Side-chain requirements of a minibinder against a Microbacteriaceae tail assembly chaperone

The starting design is a 66-residue minibinder that lays two helices against a largely helical surface of its target, a tail assembly chaperone from Microbacteriaceae. However reasonable they seem, all structures and outcomes here are computed, not measured.

Target sequence: MATRATKPAPAFTDADFDNWTEDDEDKAIAALAPDVKHIIVEKKFVGRFEDGVIVQLPLNITLDDLDALSESTENPVEQVKSMLRTIGGEDAVREFSAHNFTETLAMTTRFFDVFQRVAGAKLPES

Starting design: HRPHRETLRELYRELFAAFREYFEVDILLIIVEDAGDDDELVKYFQRLRREAKREFRRYARELASQ

Computed backbone of the complex, before any changes:
Amino acid sequence: MATRATKPAPAFTDADFDNWTEDDEDKAIAALAPDVKHIIVEKKFVGRFEDGVIVQLPLNITLDDLDALSESTENPVEQVKSMLRTIGGEDAVREFSAHNFTETLAMTTRFFDVFQRVAGAKLPES
Amino acid sequence: HRPHRETLRELYRELFAAFREYFEVDILLIIVEDAGDDDELVKYFQRLRREAKREFRRYARELASQ
């Protein structure tokens, strides 16, 4: 029995494009959605990537910290890396950065949503 | 006088929405720069990042004045 060499990536056919449905697209997009999760422990956001890697971001950011972010010369991706570094050092920055952008964006979006809610909760209730 | 607490909640919401947009544009710019073959697209996202930073700073300063 002849064995085949390692196959190259499959070639795409016209039928692959012509037969693509809305249902196919919805399923494909759902399968690509990043499966990141988070919990909140004390004053930290604790995020988990699909591969099980854990990163932590601080939730105890003050108005002075926000002013510093607004005046910083660092771009916002570097600012998030700086927050990661405060808890997990360069290892946390490296692990975060090793994930594809859809996962890092999803993780950061979860952090900002939580942070926004924490900031709102600190205002006194009447 | 406006309700101070409701104004602060709105400012926080706007501030974090602005930072999220600023972060998203920065990621897109990093990707476009790493591709390295479209200088006009890089310039476009550099302009968008500057605009997003300006908006974030505006809300941060408004919040600080409260």

The binder's first helix supplies most of the interface. Its Phe16, Phe19 and Phe23 meet a hydrophobic surface that includes target Leu66, Val80, Phe112 and Phe115, while its Arg20 pairs with target Asp113. The second helix adds polar contacts around target Ser70 to Asn75. Each variant is made by mutating the running best binder, initially the starting design.

(1) The mutation p.Arg5Gln replaces an arginine that lies along target Leu123 to Ser126 and hydrogen-bonds to the backbone of Pro124 and Glu125. The variant is predicted to bind more weakly and is dropped. No reliable pose emerges, so insufficient reach or lost charge is only a possible explanation.

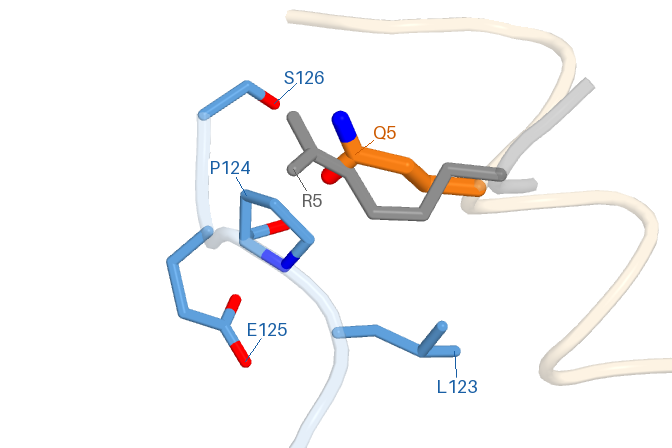
The mutation p.Arg5Gln (old side chain gray, new orange) beside target Leu123 to Ser126 (blue). In every panel, a dashed line is a polar contact in that particular model; the text counts only contacts that most of the models share.

(2) In p.Arg57Lys, the original arginine hydrogen-bonds to the backbone of target Ser70 and forms a salt bridge with target Glu71. Lysine underperforms in silico, and arginine stays. The new geometry is uncertain, but since charge is conserved, the guanidinium group's reach or hydrogen bonding may matter.

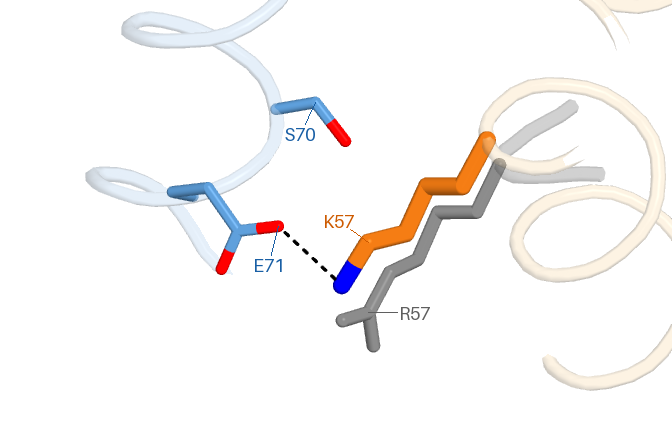
The mutation p.Arg57Lys beside target Ser70 and Glu71.

(3) The mutation p.Ala64Lys lengthens a second-helix residue that only grazes target Asp67. It is computed to be favorable and enters the running best. Lysine rests against that aspartate and forms a salt bridge, probably exploiting a charge that alanine cannot complement.

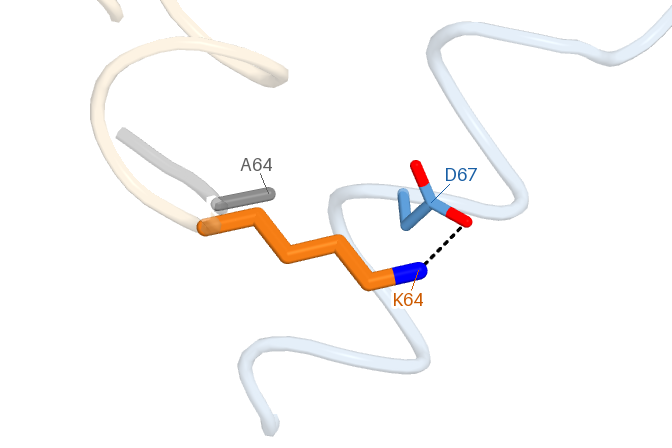
The mutation p.Ala64Lys beside target Asp67.

(4) With p.Asp26Thr, the binder exchanges an aspartate that touches target Pro76 and Val77 and hydrogen-bonds to the latter's backbone. The modelled interaction gets stronger, and threonine is kept. The pose shifts, placing it against target Pro76, Gln79 and Val80 and bringing binder Phe19 onto target Leu66 and Leu69. A neutral, methyl-bearing side chain plausibly suits this largely nonpolar patch better than a carboxylate.

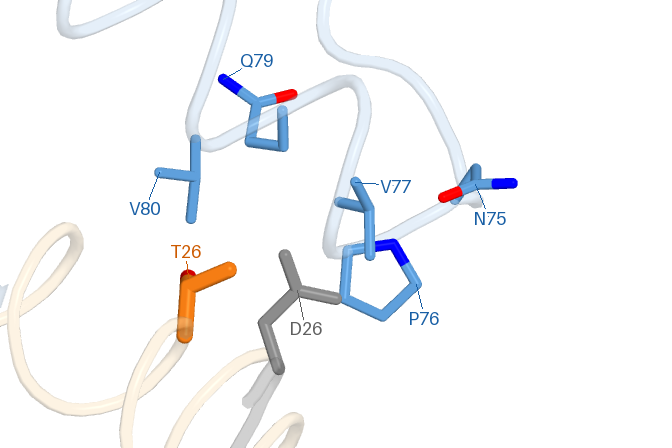
The mutation p.Asp26Thr among target Pro76, Val77, Gln79 and Val80.

(5) The mutation p.Phe19Tyr adds a hydroxyl to a ring surrounded by target Leu66, Leu69, Met83, Ile87 and Phe112. This variant is inferior by the score and is set aside. In a shifted pose, tyrosine touches target Pro76 and Phe112 and hydrogen-bonds to target Gln79, suggesting that the hydrophobic pocket accommodates a hydroxyl poorly.

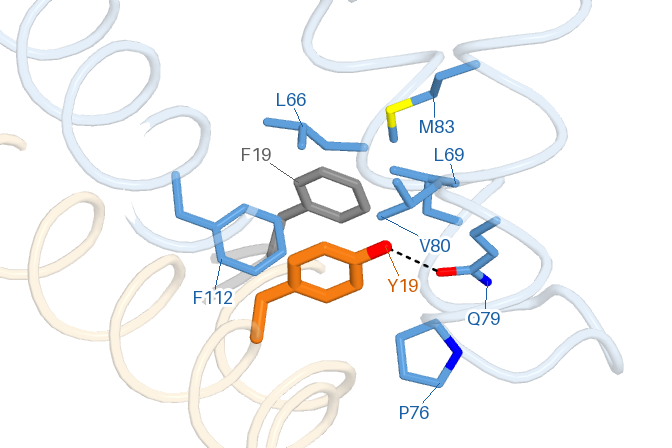
The mutation p.Phe19Tyr among target Leu66, Leu69, Pro76, Gln79 and Phe112.

(6) In p.Phe23Val, the replaced ring contacts target Met83, Leu84, Thr108 and Phe112. Predicted binding is far weaker, so phenylalanine remains. Valine reaches only target Met83 and Phe112 and probably leaves much of the pocket empty.

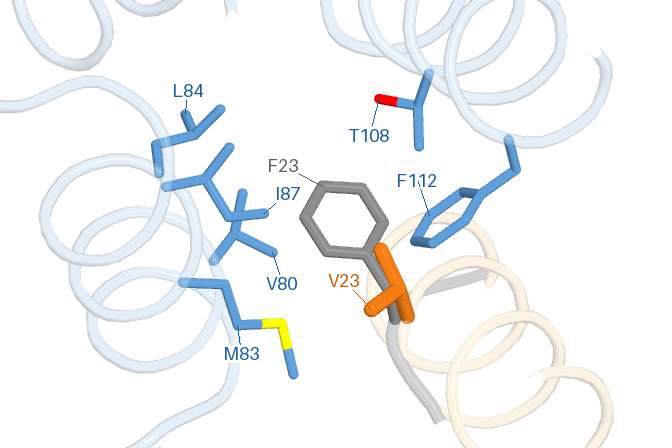
The mutation p.Phe23Val among target Met83, Leu84, Thr108 and Phe112.

(7) The mutation p.Ile30Met alters a residue nestled against target Pro76, Val77, Val80 and Phe101. It is computed to be strongly unfavorable and is discarded. The variant cannot be placed with confidence, although flexible methionine may lack the compact shape this patch prefers.

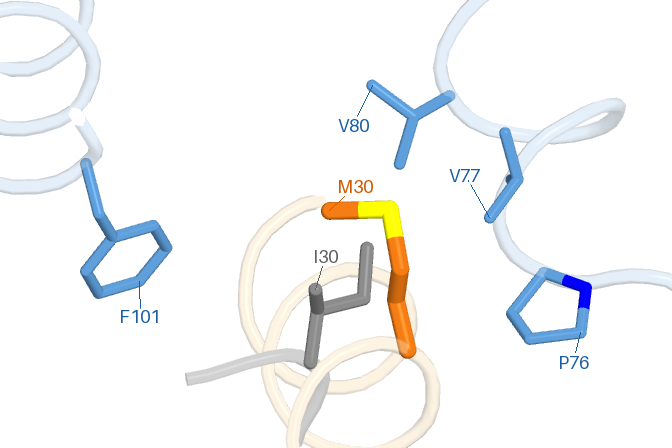
The mutation p.Ile30Met among target Pro76, Val77, Val80 and Phe101.

(8) At the same position, p.Ile30Trp puts a large ring in place of the isoleucine touching those four target residues. The modelled interaction gets weaker, and isoleucine is retained. Tryptophan keeps target Val77, Val80 and Phe101 but loses Pro76. Both replacements suggest that shape matters here beyond hydrophobicity alone.

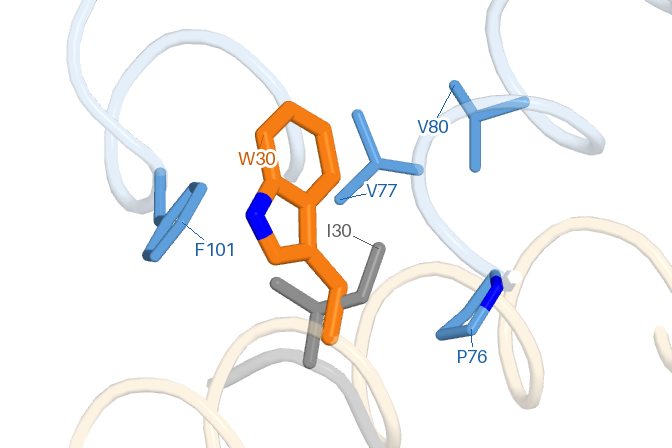
The mutation p.Ile30Trp among target Pro76, Val77, Val80 and Phe101.

(9) The mutation p.Leu28Glu puts a charge where leucine merely brushes target Leu105. The variant underperforms by a wide margin in silico and is rejected. Glutamate makes no persistent target contact, and binder Glu24 loses target Leu105, among other losses. Direct contacts hardly explain so large an effect; leucine may support the binder's own fold.

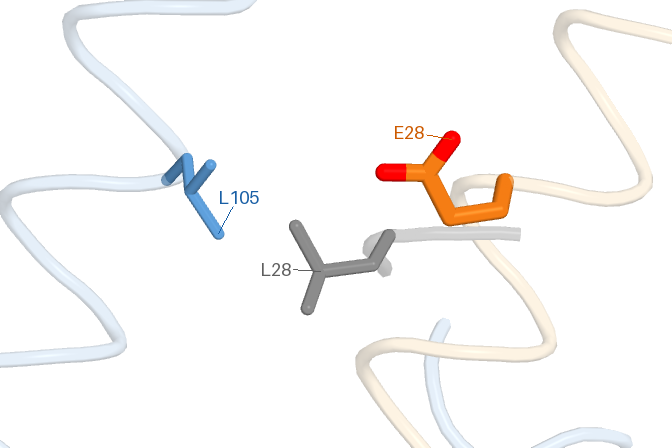
The mutation p.Leu28Glu near target Leu105.

(10) In p.Lys53Gln, the outgoing lysine has only marginal contact with target Ser72. The variant is predicted to bind more tightly and becomes the running best. Glutamine hydrogen-bonds to target Thr73 and the backbone of Ser72, while binder Tyr22 gains a hydrogen bond to target Gln79. An amide, able to donate and accept, seems well matched to this loop.

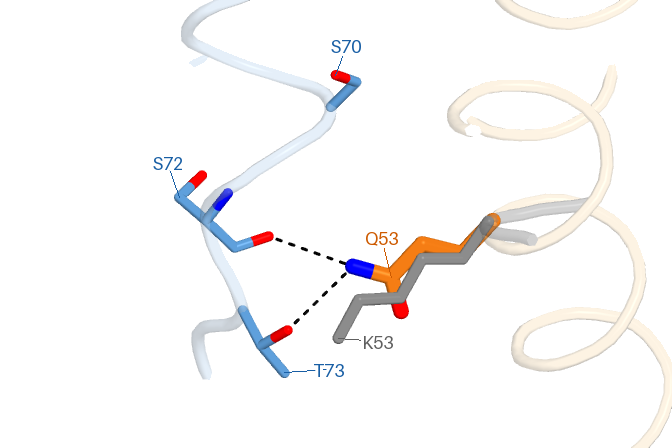
The mutation p.Lys53Gln beside target Ser70, Ser72 and Thr73.

(11) The mutation p.Tyr22Trp enlarges a ring that lies against target Gln79 and Met83 and hydrogen-bonds to the former. It is inferior by the score, so tyrosine stays. Tryptophan adds target Leu69 but forfeits the hydrogen bond, and binder Gln53 loses both of its bonds to the loop. Here the polar losses may outweigh the extra packing.

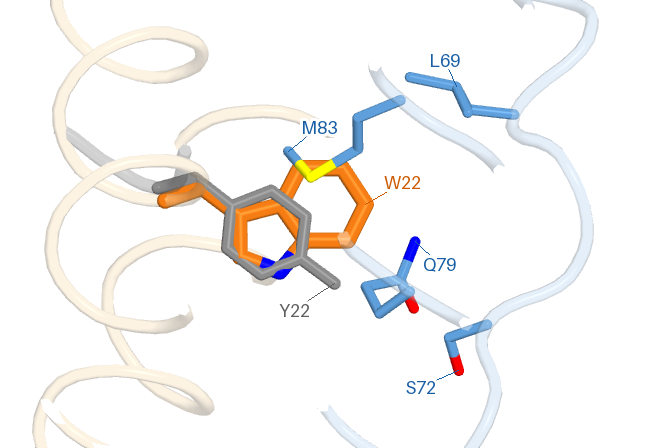
The mutation p.Tyr22Trp among target Leu69, Ser72, Gln79 and Met83.

(12) With p.Arg9Phe, the binder exchanges an arginine that touches target Leu123 and hydrogen-bonds to the backbone of target Gly120. The change is computed to be unfavorable and is not kept. Phenylalanine contacts both residues, but its ring offers neither a hydrogen bond nor a charge, which may explain the cost.

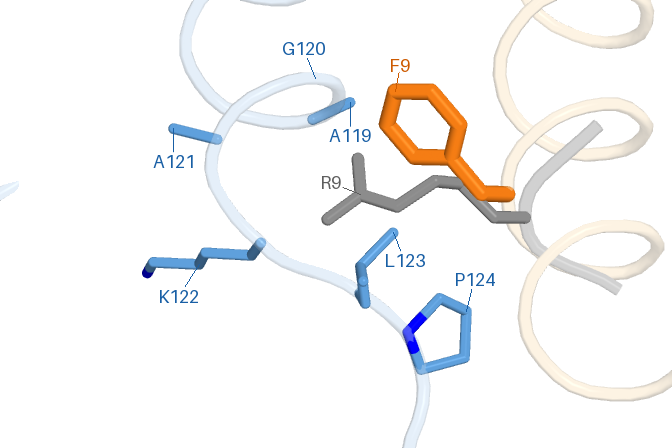
The mutation p.Arg9Phe beside target Ala119 to Pro124.

(13) This variant combines p.Phe16Ala and p.Ala60Ile. The phenylalanine contacts target Leu66, Phe115 and Ala119, whereas the alanine scarcely reaches target Leu63, Asp67 and Ser70. The pair outperforms the running best in silico, and both are carried forward. Binder Ala16 meets target Phe115 and Gln116, and binder Ile60 meets target Leu66 and Asp67. Isoleucine may cover surface vacated by the ring, but neither mutation can be credited separately.

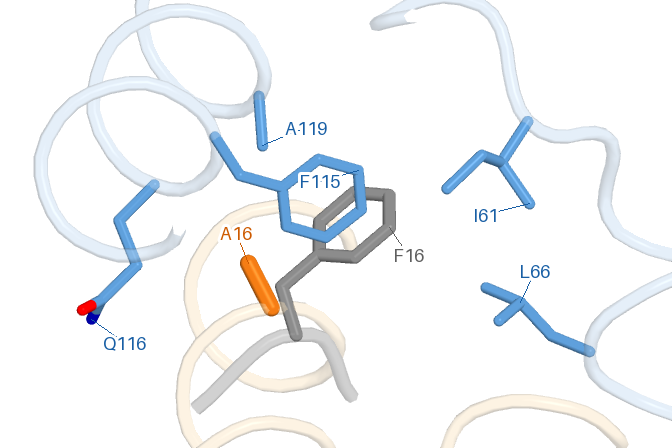
The mutation p.Phe16Ala among target Leu66, Phe115, Gln116 and Ala119.

(14) On this new background, p.Tyr22Trp replaces a tyrosine that touches target Gln79 and Met83, now without a hydrogen bond. Predicted binding is essentially unchanged, and the running best stands. Tryptophan adds target Leu69 and Ser70, while binder Leu15 loses target Leu66. The earlier penalty may vanish because no hydrogen bonds are sacrificed this time.

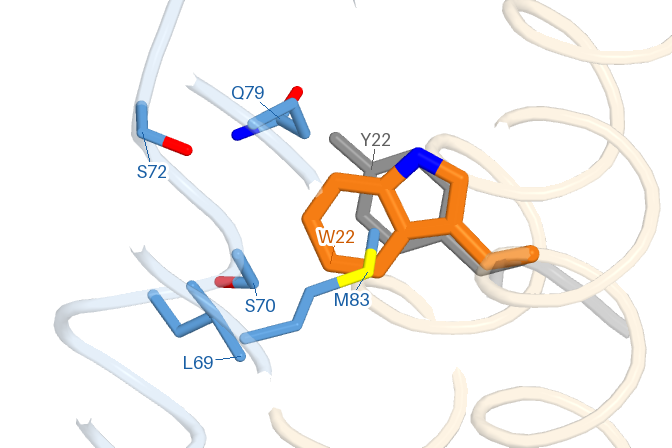
The mutation p.Tyr22Trp among target Leu69, Ser70, Gln79 and Met83.

(15) Next, p.Tyr22Trp is paired with p.Leu63Ile. The tyrosine touches target Gln79 and Met83, and the leucine touches the target's own Leu63. The variant is about level by the score, and neither mutation is adopted. Tryptophan again adds target Leu69 and Ser70 and now hydrogen-bonds to target Gln79, while isoleucine preserves the leucine's contact. Losses elsewhere, including binder Arg49's bond to the backbone of target Glu74, may offset the gains.

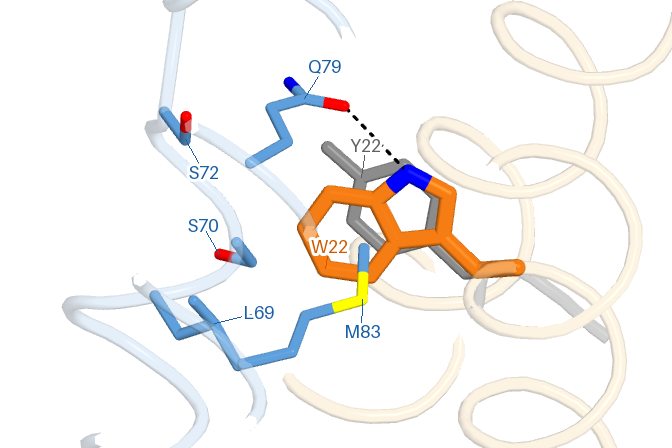
The p.Tyr22Trp mutation of the pair among target Leu69, Ser70, Gln79 and Met83.

(16) The mutation p.Arg20Pro replaces an arginine that rests on target Phe112, pairs with target Asp113 and hydrogen-bonds to target Gln116. The modelled interaction gets much weaker, and arginine remains. No dependable pose is obtained, but proline cannot supply those polar contacts and probably distorts the first helix.

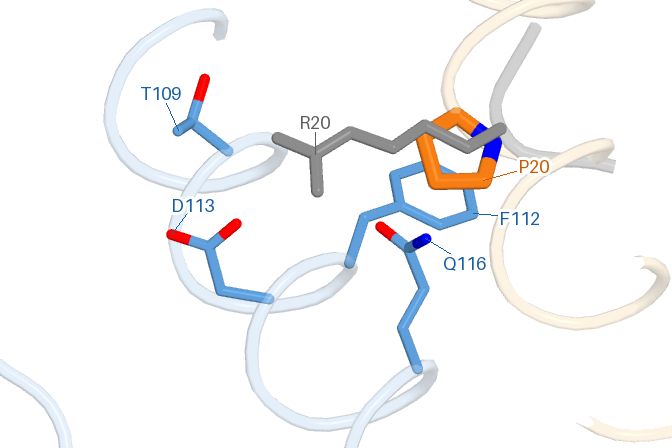
The p.Arg20Pro variant laid onto the earlier design's pose, beside target Thr109, Phe112, Asp113 and Gln116.

(17) In p.Arg9His, the outgoing arginine now touches only target Leu123. The mutation is computed to be roughly neutral and is not taken up. Histidine contacts target Gly120 and hydrogen-bonds to its backbone, while binder Arg13 loses that glycine. Hydrogen bonding may explain why histidine is tolerated where phenylalanine is not, although the backgrounds differ.

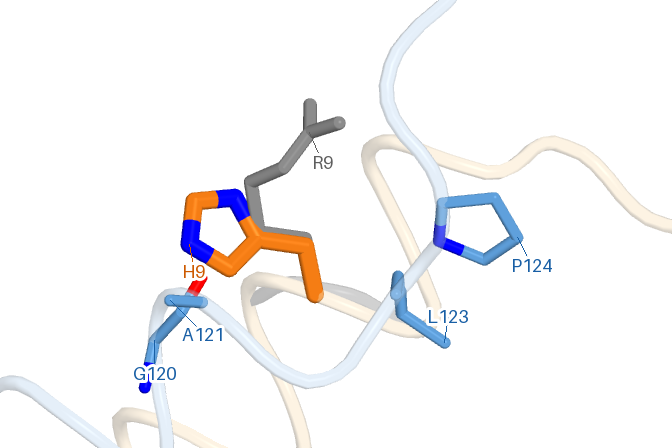
The mutation p.Arg9His beside target Gly120, Ala121, Leu123 and Pro124.

The overall best design is variant 13, carrying p.Phe16Ala, p.Asp26Thr, p.Lys53Gln, p.Ala60Ile and p.Ala64Lys. It is far superior to the starting design by the score, and its interface is predicted with confidence.

Final design: HRPHRETLRELYRELAAAFREYFEVTILLIIVEDAGDDDELVKYFQRLRREAQREFRRYIRELKSQ

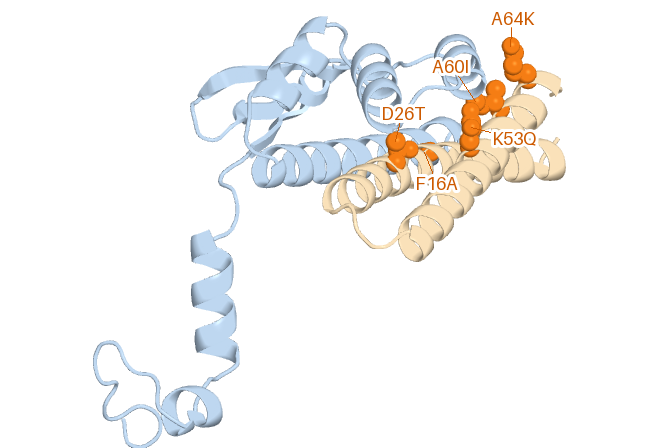
The final complex, with the target pale blue, the binder pale orange and side chains that differ from the start as orange spheres.

For this target, the predictions favor a closely fitted hydrophobic center. Phenylalanines at binder positions 19 and 23 fill the surface around target Met83 and Phe112, while compact, branched Thr26 and Ile30 of the binder cover target Pro76 and Val80. Alanine at binder position 16 and isoleucine at 60 are favored as a pair. Around this center, the predictions favor binder Arg20, Arg57 and Lys64 opposite target Asp113, Glu71 and Asp67, respectively, and an amide at binder position 53 for the backbone near target Ser72. In the final background, binder position 22 accepts tyrosine or tryptophan, and position 9 arginine or histidine.

Within the binder, the predictions argue against a hydroxyl on the ring at 19, a small side chain at 23, methionine or tryptophan at 30, proline at 20 and phenylalanine at 9. They also favor keeping arginine over glutamine at 5 and over lysine at 57, and leucine over glutamate at 28, even though that leucine hardly meets the target.